A binder for this site on the peptide methionine sulfoxide reductase MsrB has to satisfy mixed chemistry. The surface is made largely of loops, where aromatic rings lie among charged side chains and exposed backbone groups. Covering a ring releases water favourably, but covering a polar group costs energy unless the binder supplies a new partner.

The target sequence is: MTNRDQWQQLDEEQYRVARCGGTERPFTGKYWDHKGDGTYVCVCCRAPLFDSRHKYDSGSGWPSFWQPAEGADIAELTDTSHGMARTEVRCGNCQAHLGHVFPDGPPPTGLRYCINSASLDFSPRGG

The starting binder, a helical miniprotein of 84 residues, is: DKELERKIEILAEYAHELLQKFREGKLTKEEVAIKIWDKSEEVLGDEVAMQLVYEVVIAEIKLVKKGIYSTAQEIFDRMKKAVQ

Here is the predicted structure of the unmutated complex.
Amino acid sequence: MTNRDQWQQLDEEQYRVARCGGTERPFTGKYWDHKGDGTYVCVCCRAPLFDSRHKYDSGSGWPSFWQPAEGADIAELTDTSHGMARTEVRCGNCQAHLGHVFPDGPPPTGLRYCINSASLDFSPRGG
Amino acid sequence: DKELERKIEILAEYAHELLQKFREGKLTKEEVAIKIWDKSEEVLGDEVAMQLVYEVVIAEIKLVKKGIYSTAQEIFDRMKKAVQ
């Protein structure tokens, strides 16, 4: 039996961001300065999305990753309506809004996945 | 678009003031970032434009840390280019 009630247990900010596409205010989320070892999962469906080993300090005010977790299902949608193109990142399993990816990240990928903490939960490695 | 340009001018002048206070040690980088985010929400209301303005200011914080101090006009030009 699928338990859809987990999604209905999102707090107001999680819902606004993950379900409605809002953006978390910078430096206010749980994970922008979080250093734990483990996997960042979708707050809505629990699918694995990012690995702590790819997390880095971007100075942006949001958790930042230079690539998705191995095997993660990530959807990307590009918006060219402004002078700078923006690529939205969504959970590929449930389409929750996660954030955006930018080409100004560190090696090896050169990418910055700039992700709202409100769209994530954290699963520690080993327990 | 004269209205967008006026809004960007307001934000660039505000950002310049915040960056001066950051340089003087009166604000942290986090305080600057939060203040420009909140001001841009008030002035623009458009989350895409807000994020683009924000990225310009984050880059300016990095320049200040390297001893490079942009003028309000330079910040304006960068914001205008990003949003257009």

None of these binders has been made or tested, so all structures and binding effects are computed predictions. Each variant is built from and compared with the reference, the best design so far, which at first is the starting binder. Replacements are always in the binder.

What happens to affinity when I34E in helix 2 and E55Y in helix 3 are introduced? Predicted affinity falls. I34 rests against target F27, whereas E34 only grazes target R25 and P26. Y55 lies against target S60, D104 and R112, but cannot keep the salt bridge that E55 makes with R112. Losing either the nonpolar contact or the charge pair could explain the decline.

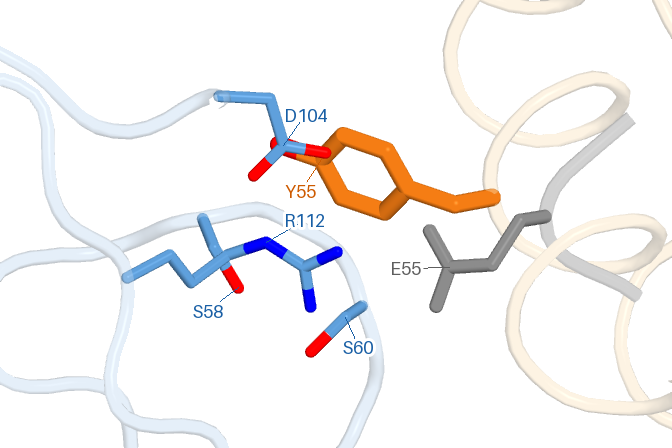
E55Y is shown with the old side chain in gray, the new one in orange, and target S58, S60, D104 and R112 in blue. Here and below, any dashes link polar atoms that lie close in one sampled model; a bond that most other predictions lack is treated as absent in the text.

What do E30S in helix 2 and Q51T in helix 3 do to binding? They leave predicted binding about unchanged, and the reference stays. S30 still touches target F27, while T51 keeps the hydrogen bond to target R86 and also meets target M84. The binder shifts in the site, but the smaller polar side chains appear to do similar jobs.

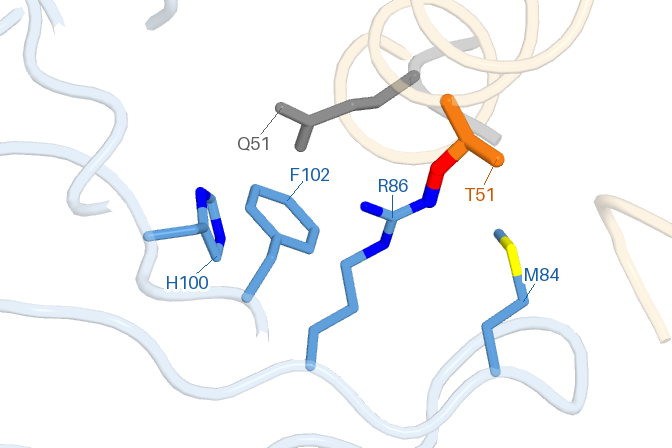
Q51T is shown with target M84, R86, H100 and F102.

Do K29Q in helix 2 and Q51E favour or disfavour binding? They are predicted to favour it, and both enter the reference. K29 hardly reaches target G59, whereas Q29 hydrogen-bonds to its backbone. E51 turns the hydrogen bond with target R86 into a salt bridge and also hydrogen-bonds to target T23. A carboxylate plausibly suits this spot between an arginine and a threonine, although the effects of the two replacements cannot be separated.

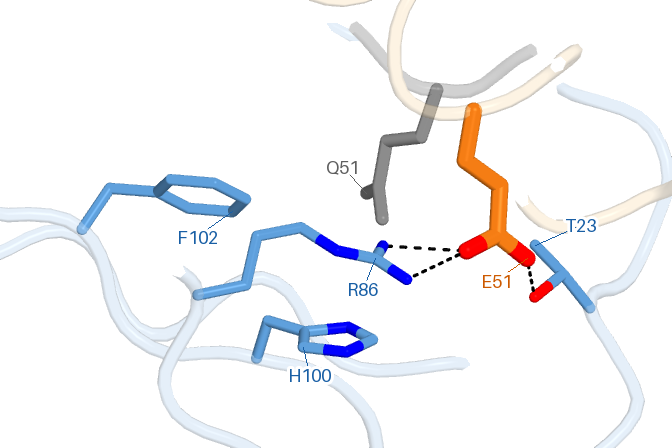
Q51E is shown with target T23, R86, H100 and F102.

What happens to affinity when Y54Q is introduced in helix 3? Predicted affinity falls sharply. Y54 sits against target P26, S60 and W62 and hydrogen-bonds to the S60 backbone. Q54 keeps W62 but otherwise turns to target F102, R112 and C114. The binder shifts, and its E47 loses a salt bridge with target R16. The tyrosine, with its broad ring and hydrogen bond, probably helps to seat the whole helix.

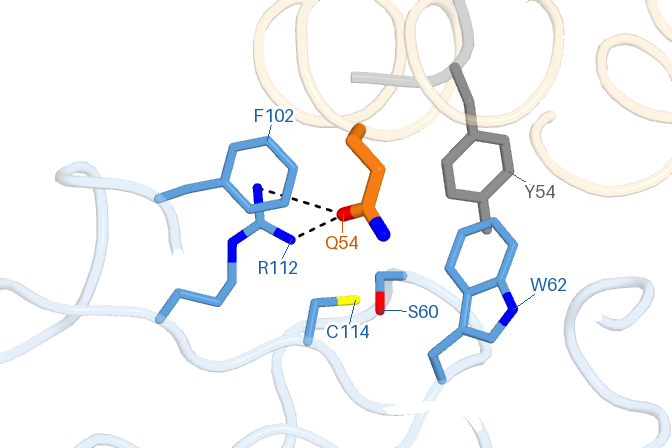
Y54Q is shown with target S60, W62, F102, R112 and C114, with the old binder laid onto the new pose.

What do E51K and E55G do to binding? They are predicted to impair it severely. K51 gives up target T23 and R86 for contact with F102, G55 has no lasting partner, and the binder adopts a different pose. The likely cause is the loss of the salt bridges to target R86 and R112, and glycine may also destabilize helix 3.

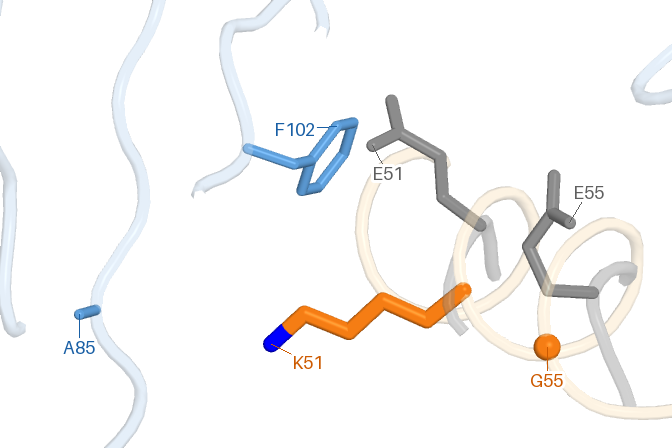
E51K and E55G are shown with target A85 and F102, with the old binder laid onto the new pose.

Do Q29D and the helix 4 replacement A82R favour or disfavour binding? They do neither appreciably in the prediction, and are not kept. D29 loses the hydrogen bond to target G59, which suggests that this bond is dispensable. Binder R82 makes the same backbone hydrogen bonds to target G83 and M84 as the alanine does, as is reasonable for an interaction between main chains.

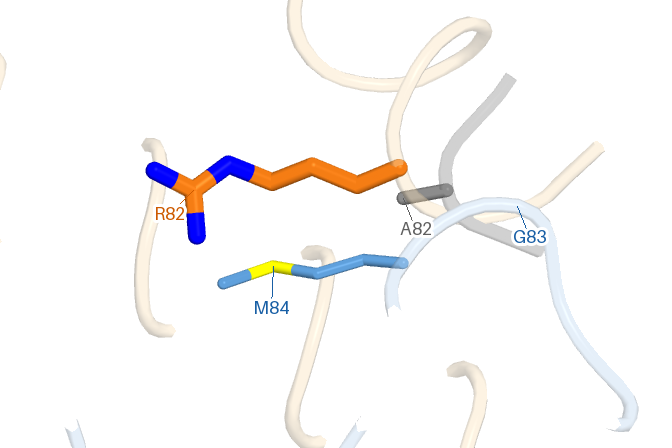
A82R is shown with target G83 and M84.

What happens to affinity when E47S and L52F are introduced in helix 3? Computed affinity falls. E47 forms a salt bridge with target R16 and a hydrogen bond to the backbone of target T23, while the short, neutral S47 finds no stable contact. F52 touches target H82, M84 and R86, just as leucine does. The contacts point towards the missing glutamate, but a poorer fit of the bulky ring cannot be excluded.

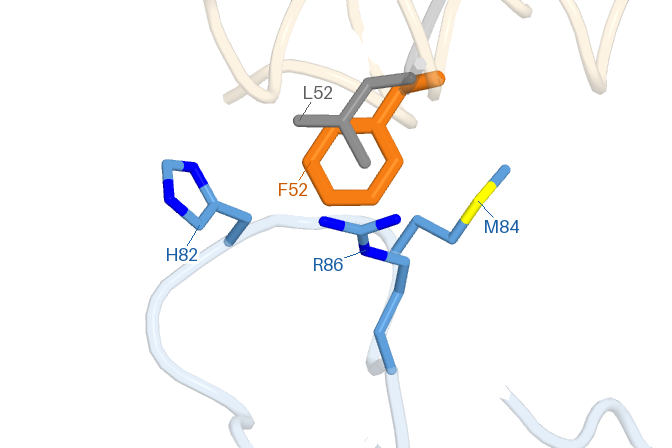
L52F is shown with target H82, M84 and R86.

What do E47H and Y54V do to binding? They greatly impair modelled binding. H47 loses the salt bridge with target R16 and merely brushes target G21 and T23. V54 retains target W62 but loses P26 and S60, including the backbone hydrogen bond. Both replacements may contribute, since histidine lacks the negative charge and valine lacks the reach and hydroxyl of tyrosine.

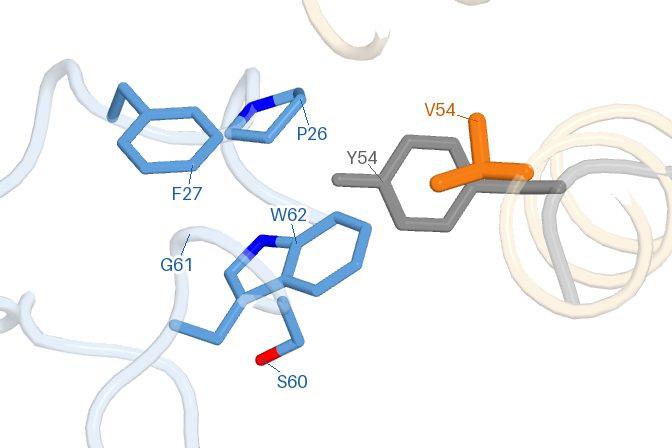
Y54V is shown with target P26, F27, S60, G61 and W62.

Do E30K and L52I favour or disfavour binding? They are predicted to favour it, and both are carried into the reference. K30 leans on target F27 as glutamate does, and I52 keeps the neighbours of leucine, target H82, M84 and R86. The contacts do not explain the gain, and neither replacement can take the credit alone.

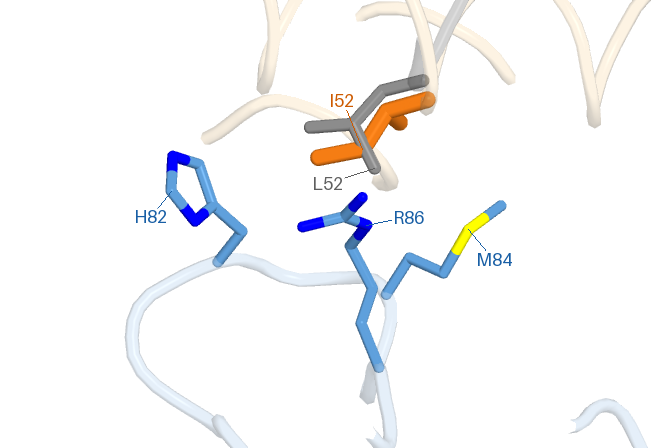
L52I is shown with target H82, M84 and R86.

What happens to affinity when I52S is introduced together with K81L in helix 4? Affinity is predicted to fall. S52 loses the hold that isoleucine has on target H82, M84 and R86. K81 only skims target G83 and M84, and L81 makes no consistent contact. The lost packing at binder position 52 therefore seems the likelier cause.

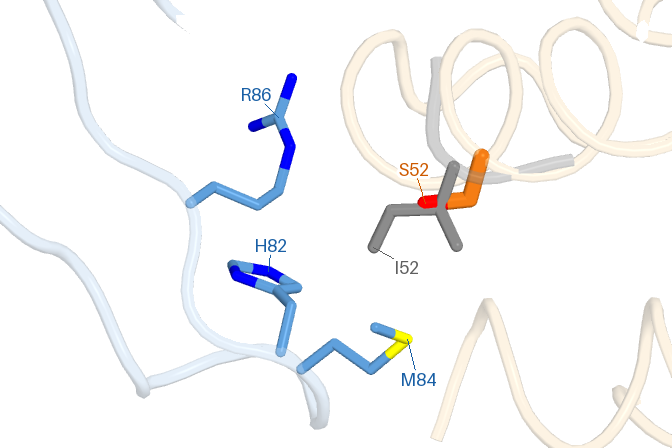
I52S is shown with target H82, M84 and R86.

What does I52V do to binding? It impairs predicted binding. Valine is only one carbon smaller than isoleucine, yet it retains just target M84 and no longer reaches H82 or R86. Because this replacement comes alone, it suggests that the position needs sufficient length as well as nonpolar character.

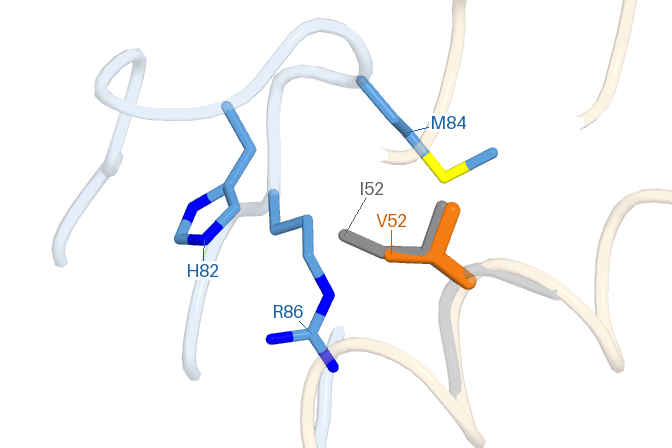
I52V is shown with target H82, M84 and R86.

Does K30R favour or disfavour binding? It is predicted to do neither to any clear extent, so lysine stays. Arginine preserves the contact with target F27 and extends to target W32. Reaching another aromatic ring brings no evident benefit, perhaps because ordering a long, flexible side chain has its own cost.

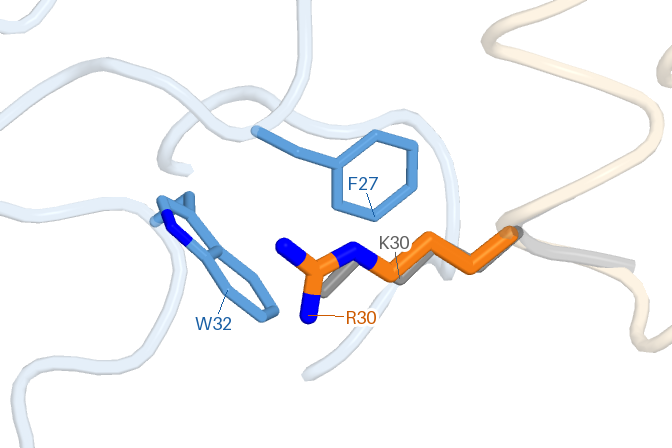
K30R is shown with target F27 and W32.

What happens to affinity when V48D is introduced in helix 3? Predicted affinity holds roughly steady, and valine is retained. V48 makes only glancing contact with target H82 and R86. D48 forms a salt bridge with R86 but also lies near the negatively charged target D79, so attraction and repulsion may cancel.

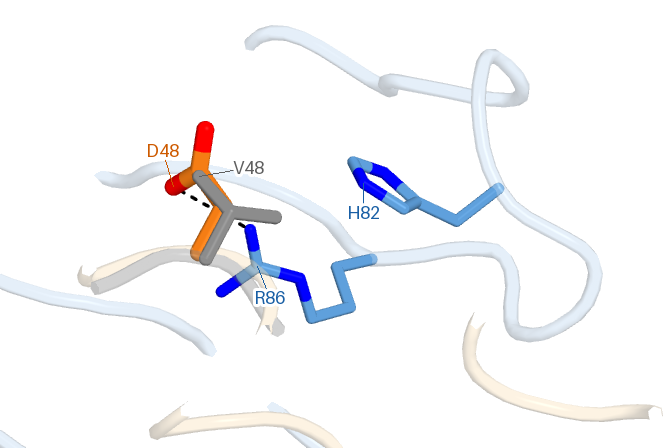
V48D is shown with target H82 and R86.

What do E51N and E55D do to binding? They are computed to impair it severely. N51 keeps the hydrogen bond to target T23 but loses the salt bridge with target R86. D55 remains acidic, yet it loses target R112 and M84 and scarcely reaches F102. The result suggests that pairing with these arginines takes both the charge and the length of glutamate.

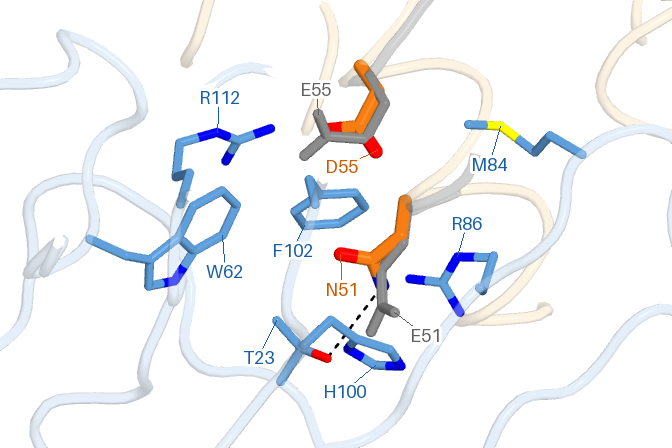
E51N and E55D are shown with target T23, W62, M84, R86, H100, F102 and R112.

Does A33L in helix 2 favour or disfavour binding? It favours binding in the prediction and joins the reference. Alanine is only just in touch with target F27, whereas leucine settles against that ring and reaches target S60. The larger nonpolar side chain probably fills space that the methyl group leaves open.

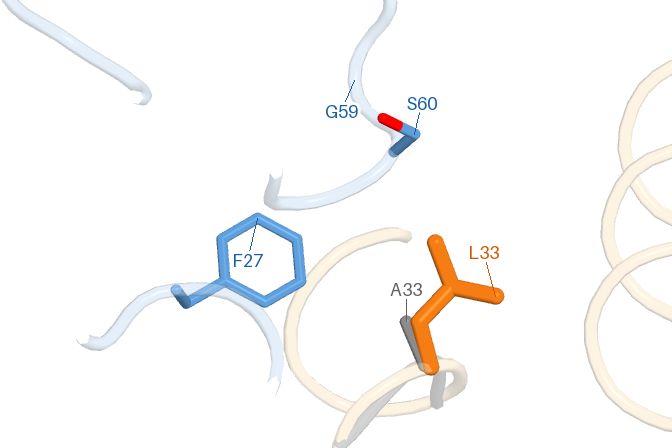
A33L is shown with target F27, G59 and S60.

What happens to affinity when I52A and E55R are introduced? Predicted affinity falls steeply. A52 loses target H82 and R86 and keeps only a faint contact with M84. R55 still touches target F102, but the salt bridge to target R112 is gone, as is the one between binder K62 and target D104. Reduced packing and the reversed charge probably both contribute.

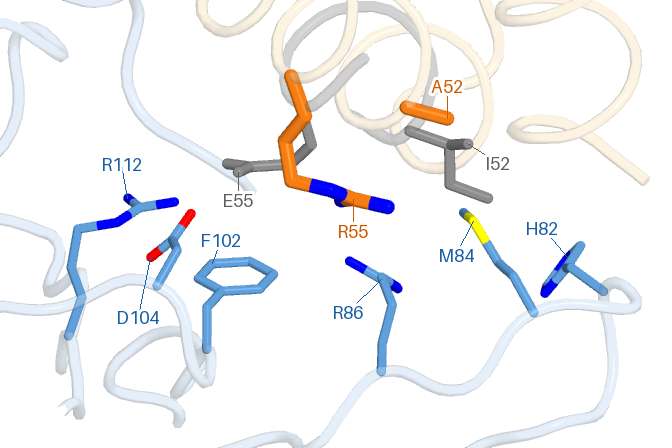
I52A and E55R are shown with target H82, M84, R86, F102, D104 and R112.

The best design overall carries K29Q, E30K, A33L, Q51E and L52I. It is predicted to bind far better than the starting binder, and its interface is modelled with confidence.

Its sequence is: DKELERKIEILAEYAHELLQKFREGKLTQKEVLIKIWDKSEEVLGDEVAMEIVYEVVIAEIKLVKKGIYSTAQEIFDRMKKAVQ

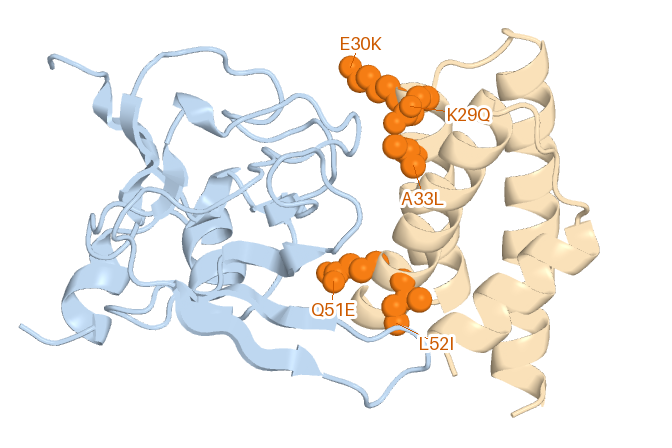
The whole final complex is shown with the target in pale blue, the binder in pale orange, and the side chains that differ from the start as orange spheres.

For this target, the predictions favour a helix 3 that offers long acidic side chains to the arginines: binder E47 to target R16, E51 to target R86, and E55 to target R112. This evidence comes from paired replacements, so the share of each glutamate is uncertain. Single replacements support tyrosine at binder position 54, against target P26, S60 and W62, and a nonpolar side chain the size of isoleucine at 52, spanning target H82, M84 and R86.

On helix 2, the predictions favour leucine at 33, which joins binder I34 against target F27. Binder W37 lies against target T23, R25, P26 and W62, and binder D38 pairs with R25, although neither is varied here. Binder positions 29, 30, 48 and 82 appear more tolerant, the last because it hydrogen-bonds through its backbone. The predictions argue against shortening, neutralizing or reversing the interface glutamates of helix 3, shrinking position 52, or giving up the tyrosine at 54.